Designing a minibinder for a MerR-family regulator

The binder covers a mostly helical surface of a MerR-family DNA-binding transcriptional regulator from Hyphomicrobiales, where a hydrophobic patch lies beside a polar, arginine-rich helix. All structures and binding changes here come from computation, and none has been measured.

Target sequence: MDDQIFSIGEVSKLSGVPVRRLRFYSDKGLLPPSTRTESGYRMYSGADLARLDLVLALREAGVSLADISKILASRTSFTDVLALRLRTLETEIRSKRRIATALRMALRIHEPSPTDLRRLWIVTKISKTEFRAALERFYDDVAGGAPMDAAWKTKMMDAGTPACRTTRQPNRSTPGRN

Starting binder sequence: SQAEARARVRRKLDALARRAASNGGKDITMMELMQSGKDLLVEASNIDPDLFRDVLPRLRAMARKWRRSQ

Structure prediction before any mutation:
Amino acid sequence: MDDQIFSIGEVSKLSGVPVRRLRFYSDKGLLPPSTRTESGYRMYSGADLARLDLVLALREAGVSLADISKILASRTSFTDVLALRLRTLETEIRSKRRIATALRMALRIHEPSPTDLRRLWIVTKISKTEFRAALERFYDDVAGGAPMDAAWKTKMMDAGTPACRTTRQPNRSTPGRN
Amino acid sequence: SQAEARARVRRKLDALARRAASNGGKDITMMELMQSGKDLLVEASNIDPDLFRDVLPRLRAMARKWRRSQ
């Protein structure tokens, strides 16, 4: 296999990938031919078939062509790309699940309004208390016990704090608006 | 779109991490790291709570690594 040379048509037959797509990958530099015939036809080696398998697997996982190019050029780790893709997918799944939950709650409201839906979106946001606690932990890591002007730290923590509901969420009679 | 907004936050986080690691941590001050990290947390919280909860531990790890280089 590694010592054999294949035409683009033979690669297509072996891989099940249409010639048009193989030409696209070749033109994008993801699958450059190992050589060309005197007539200019693209020729591929067994190593190129293995490279194609890698490209196909990464595309199926939803990895961008840019990241595939970086892997093939050894400019990034295959494992690192997979880990990042997985983290991205997990975040998207969690986000969609929260949206679905909010919609299910809205559908239980008699004659729901856009205002009702907007209130349900608010409950999916980070509370003011949770945000401040997170920011304090981050600042503590940066400062590492170094002295810091307490007034300045408080001012930085307060500036640009996102609009949130108050610390109460289950009681809809008084939604957190400030 | 929301997917584009999440990707933008991740790119900013990656850029901040590179700056915090650059030149042994000398390319960013404590105040700059605090401000940039806060801005990312604000942006993430406005987009979606799971992004916020994903960004926070990465910022914390970055902060600890930067602190050690000081």

The 70-residue binder has three helices. The second and third cover the target's Phe131, Leu135, Phe138 and Val142, with salt bridges from the third along the edge. The first hydrogen-bonds to the target's Thr91 and Ser95. Each round edits the baseline, the best design so far, and is compared with it.

Round 1 makes Leu51→Glu and Ala63→Thr in the binder's third helix, and the ranking is essentially unchanged. Position 51 only grazes the target's Thr91 with either side chain. Threonine keeps alanine's contacts with the target's Phe138, Asp141 and Val142, suggesting room for a small branched residue. Neither edit is kept.

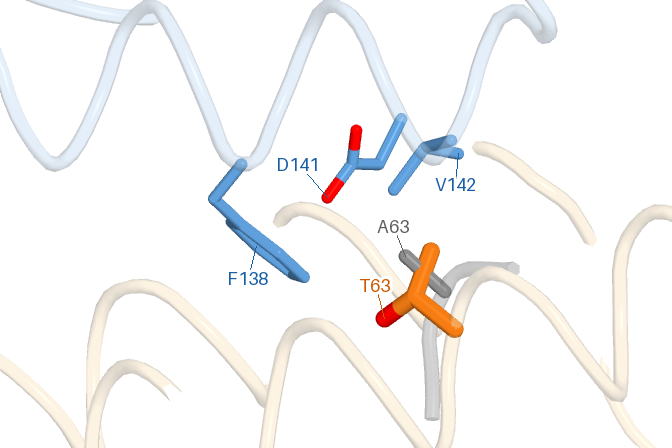
Ala63→Thr beside Phe138, Asp141 and Val142, with the binder's old side chain gray, its new one orange and target residues blue. Throughout, dashed lines are the polar contacts of just the one model drawn; the text goes by what most predictions agree on, which may be fewer bonds.

Round 2 pairs Leu33→Phe in the second helix with Arg67→Lys in the third, leaving predicted affinity about level. Phenylalanine retains the target's Val142 and also reaches Phe138, while lysine lies against the target's Ala143 and Gly144 as arginine did. The added hydrophobic contact brings no net benefit, and the baseline stands.

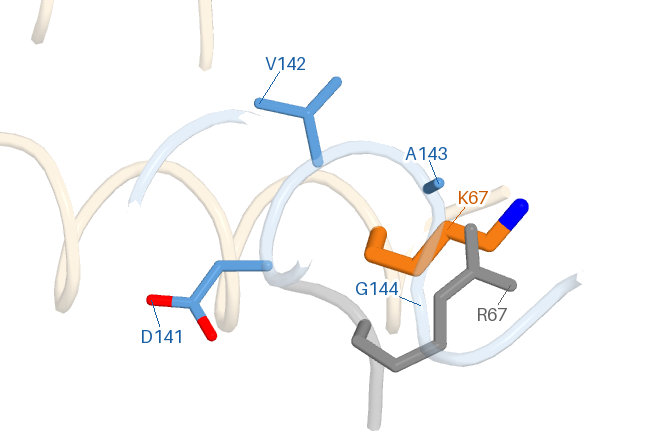
Arg67→Lys with target residues Asp141, Val142, Ala143 and Gly144.

With Asp39→Arg and Asp54→Glu in round 3, the modelled interaction stays about as strong. Position 39, in the second helix, has no lasting target contact with either charge. In the third helix, the longer glutamate hydrogen-bonds to the target's Thr91, which aspartate only brushed, but the binder's Met34 and Pro49 lose some packing. Both edits are dropped.

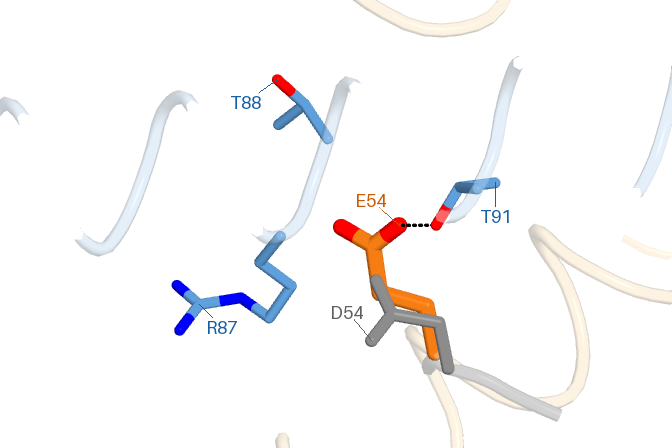
Asp54→Glu with target residues Arg87, Thr88 and Thr91.

Round 4 combines Arg6→Ile in the first helix with Asp54→Glu and ranks alongside the baseline, which is retained. Isoleucine gives up arginine's hydrogen bond to the target's Ser95 and finds no stable partner. Glu54 now only skims the target's Thr91, so its earlier hydrogen bond appears unreliable.

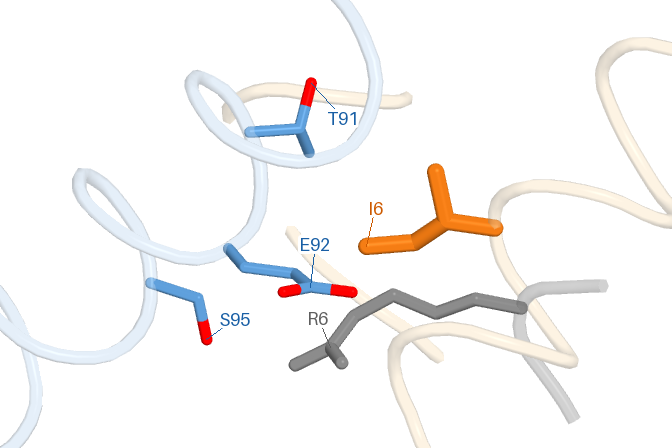
Arg6→Ile with target residues Thr91, Glu92 and Ser95.

Asp50→Pro and Leu59→Ile, both in the third helix, make little predicted difference in round 5. Proline forfeits aspartate's salt bridges to the target's Arg94 and Arg98 and its hydrogen bond to the Ser95 backbone. Isoleucine preserves the contact with the target's Phe138. The binder's Asn46 gains packing against Arg94, but the contacts do not fully explain why the losses cost so little. The baseline is unchanged.

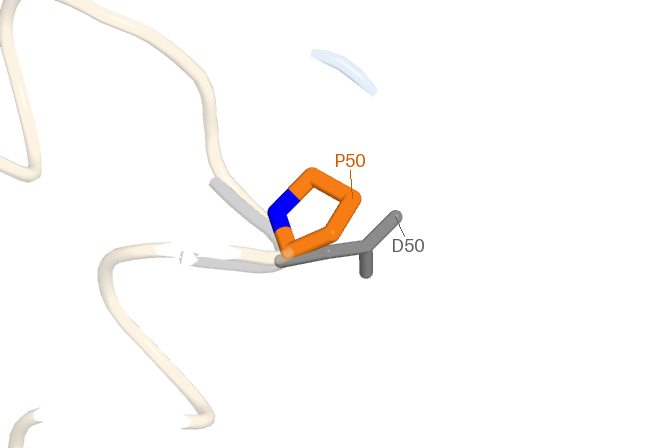
Asp50→Pro, with the old binder laid onto the new pose and no target residue near enough to draw.

In round 6, Leu56→Phe and Arg64→Lys in the third helix are expected to leave affinity much the same. The larger ring extends leucine's contact with the target's Ala134 to Arg137. Lysine stays against the target's Asp141 but lacks arginine's salt bridge. Gain and loss may offset each other, and neither edit is adopted.

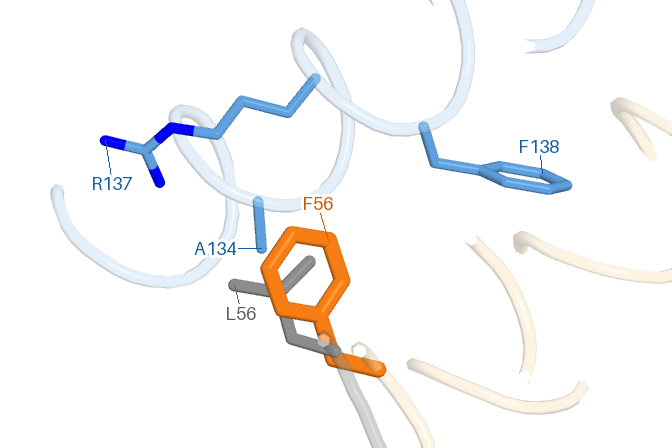
Leu56→Phe with target residues Ala134, Arg137 and Phe138.

Round 7 edits the two ends of the binder, Gln2→Tyr and Arg67→Val, with no appreciable change in rank. Tyrosine touches and hydrogen-bonds to the target's Ser95, where glutamine had no steady partner. Valine keeps the target's Gly144 and trades Ala143 for Val142, which the binder's Trp66 releases. The baseline remains.

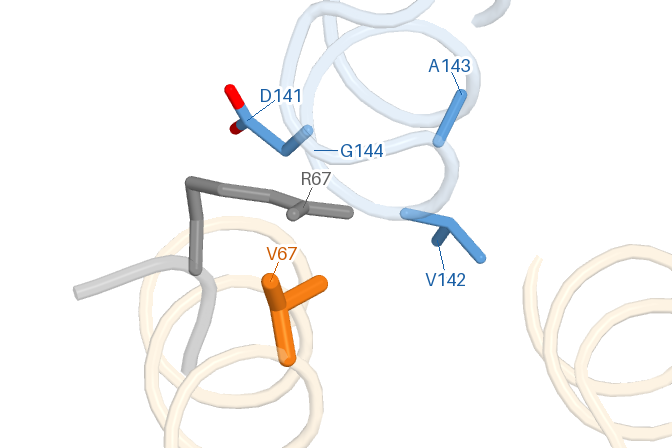
Arg67→Val with target residues Asp141, Val142, Ala143 and Gly144.

Met30→Pro in the second helix and Ala63→Gly in the third leave the modelled interaction roughly as it was in round 8. Both residues largely withdraw from the target's Val142, and glycine also loses Phe138 and most contact with Asp141. Neither original side chain seems essential, though the edits are not kept.

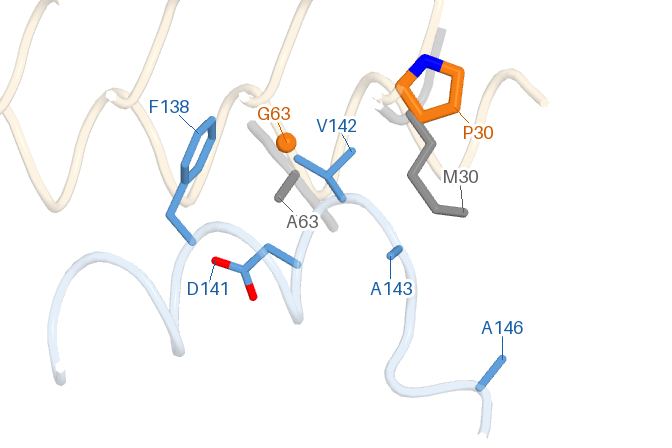
Ala63→Gly and Met30→Pro with target residues Phe138, Asp141, Val142, Ala143 and Ala146.

Round 9 introduces Arg60→Gln and Ala63→Phe in the third helix and ranks far worse. The variant cannot be placed reliably on the target, so its contacts are unknown. In the baseline, Arg60 forms a salt bridge with the target's Asp141, and Ala63 sits against Phe138, Asp141 and Val142. A site that accepts glycine and threonine may be too tight for a ring, although the loss of arginine could contribute. Both edits are discarded.

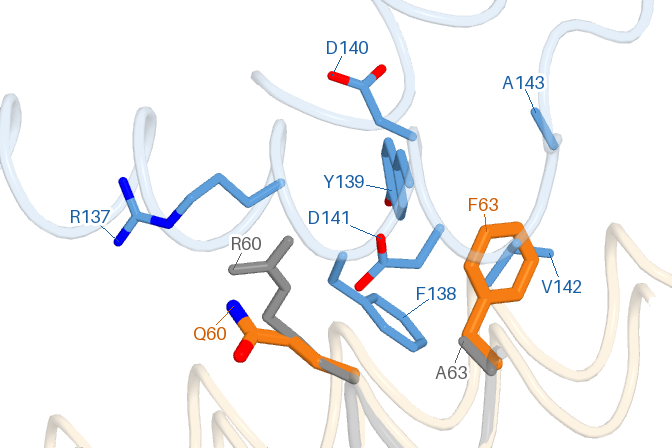
Arg60→Gln and Ala63→Phe laid onto the earlier design's pose, with target residues Arg137 through Ala143.

For round 10, Val42→Arg in the second helix and Arg53→Trp in the third give a similar predicted affinity. Arginine maintains valine's contact with the target's Phe131. Tryptophan exchanges a salt bridge to the target's Glu130 for packing against Thr91, Arg94 and Ile126. The pose shifts and other packing is lost, perhaps cancelling any gain. The baseline holds.

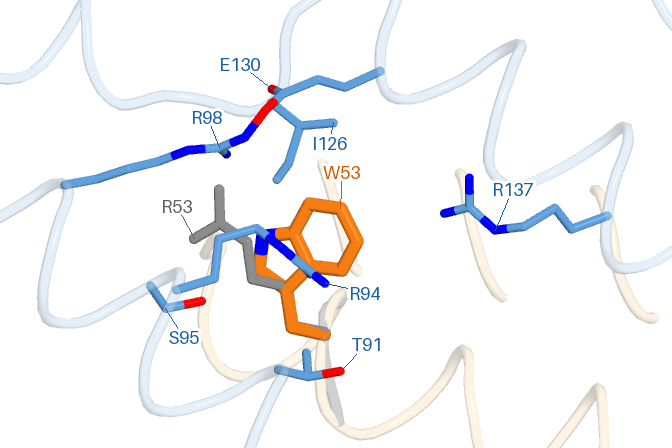
Arg53→Trp, with the old binder laid onto the new pose, among target residues including Thr91, Arg94, Ile126 and Glu130.

Round 11 makes Ala3→Ser and Arg10→Tyr in the first helix, and the modelled interaction gets stronger. Serine comes lightly against the target's Arg85 and Glu92, where alanine had no steady contact. Tyrosine hydrogen-bonds to the target's Thr91 as arginine did, and adds packing against Leu84, Arg87 and Thr88. The binder's Arg11 and Asp14 also gain salt bridges to the target's Asp67 and Arg87, respectively. An uncharged ring plausibly suits this arginine-bearing surface better than another positive charge, but the edits are not tested separately. Both enter the new baseline.

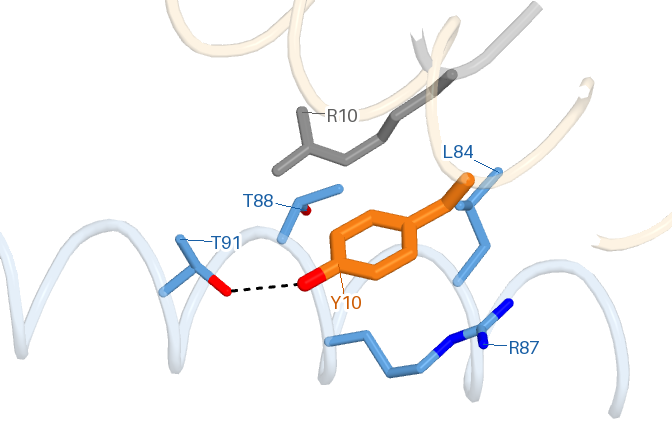
Arg10→Tyr with target residues Leu84, Arg87, Thr88 and Thr91.

Round 12 tests Met34→Tyr in the second helix with Arg64→Tyr, and the ranking hardly moves. Tyr34 keeps the target's Tyr139 but swaps Val142 and Trp152 for Phe138 and Met156, rearranging the hydrophobic contact. Tyr64 loses touch with the target's Asp141, again suggesting that this salt bridge is dispensable. Neither edit carries forward.

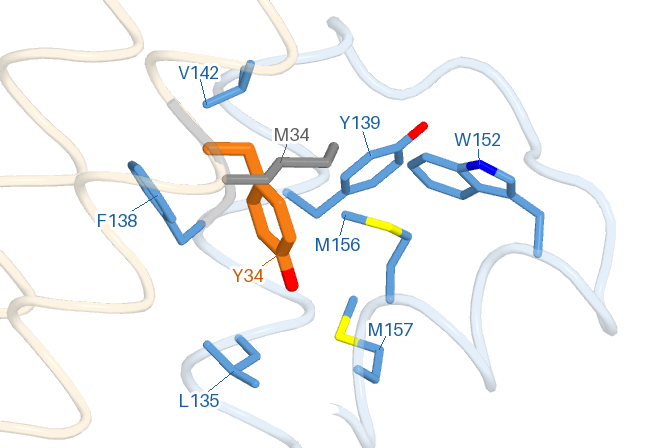
Met34→Tyr among target residues including Phe138, Tyr139, Val142, Trp152 and Met156.

Val42→Ile and Arg60→Asn have little effect on predicted affinity in round 13, and the baseline stays. Isoleucine holds the target's Phe131 but loses Thr161. Asparagine gives up the salt bridge to the target's Asp141 while removing a positive charge near Arg137, changes that may balance. This tolerance points toward Phe63 as the likelier problem in round 9, without proving it.

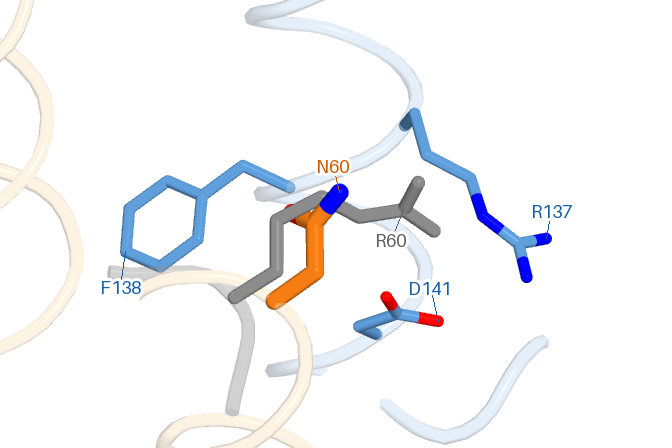
Arg60→Asn with target residues Arg137, Phe138 and Asp141.

Round 14 couples Val42→Ile with Asp50→Leu, a combination expected to reduce affinity. Isoleucine still meets the target's Phe131, now with Gly160 in place of Thr161. Leucine abandons the target's Arg94 and the Arg98 salt bridge, and only brushes Met105. The pose shifts, and the binder's Tyr10 loses the target's Leu84 and Arg87. Since Ile42 was tolerated before, Leu50 is the likelier cause. Lost charge alone is an incomplete explanation, because proline was accepted here on the earlier baseline. The pair is set aside.

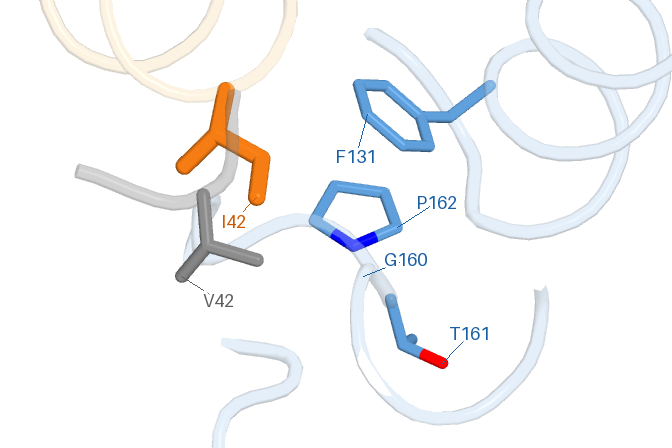
Val42→Ile with target residues Phe131, Gly160, Thr161 and Pro162.

In round 15, Met30→Pro and Ser45→Ala in the second helix rank about equal to the baseline. Proline again makes only slight contact with the target's Val142. Alanine meets the target's Pro162 where serine met Phe131, and the binder's Asn46 gains a hydrogen bond to the target's Ala163 backbone. Neither edit is retained.

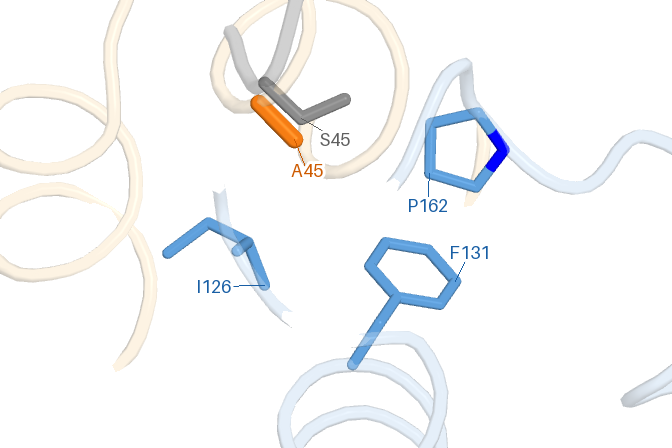
Ser45→Ala with target residues Ile126, Phe131 and Pro162.

Round 16 joins Arg6→Ile with Arg58→Glu in the third helix, and the pair is expected to enhance affinity. On this baseline Arg6 lies against the target's Thr88, Thr91 and Glu92, and isoleucine keeps the threonine contacts. Glutamate replaces a like-charge approach to the target's Arg87 with a salt bridge. The binder's Asp48 and Asp54 also gain hydrogen bonds to the target's Ser95 and Thr91, respectively. Charge reversal is the more evident explanation, but Ile6 may contribute in its altered surroundings. Both edits are kept.

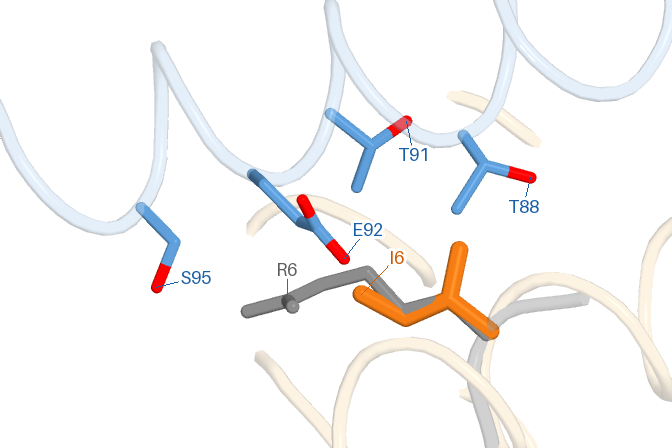
Arg6→Ile with target residues Thr88, Thr91, Glu92 and Ser95.

This design, carrying Ala3→Ser, Arg6→Ile, Arg10→Tyr and Arg58→Glu, is the best overall. It ranks far better than the start, and its interface is predicted with confidence.

Final binder sequence: SQSEAIARVYRKLDALARRAASNGGKDITMMELMQSGKDLLVEASNIDPDLFRDVLPELRAMARKWRRSQ

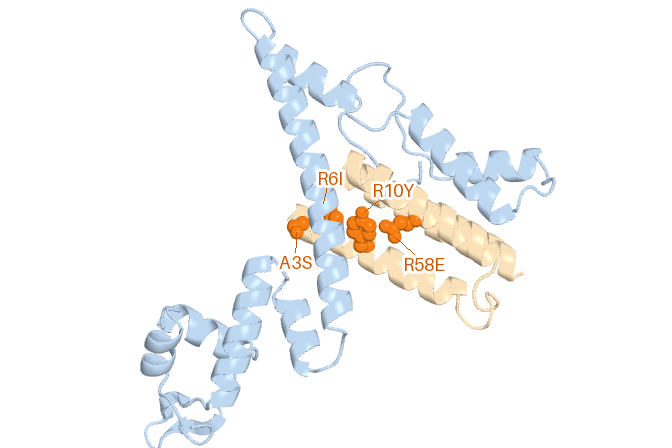
The final complex, with the target pale blue, the binder pale orange and side chains that differ from the start as orange spheres.

The predictions favor a binder that covers the hydrophobic patch while complementing the polar helix. On the patch, binder positions 33, 34, 41, 52, 56 and 59 supply nonpolar side chains to the target's Phe131, Ala134, Phe138, Tyr139 and Val142, and Lys38 hydrogen-bonds to the backbone of the target's Met156 and Ala159. The larger residues tried there bring no net gain, and position 63 appears best kept small.

Along the polar helix, the predictions favor tyrosine at binder position 10 for both packing and hydrogen bonding, accompanied by serine at 3 and isoleucine at 6. Acidic residues at 14 and 58 suit the target's Arg87, and those at 48, 50 and 54 suit its Arg94 and Arg98. Although the edits are only tested in pairs, the modelled results suggest avoiding positive charge beside the target's Arg87, leucine at binder position 50 and a bulky ring at 63.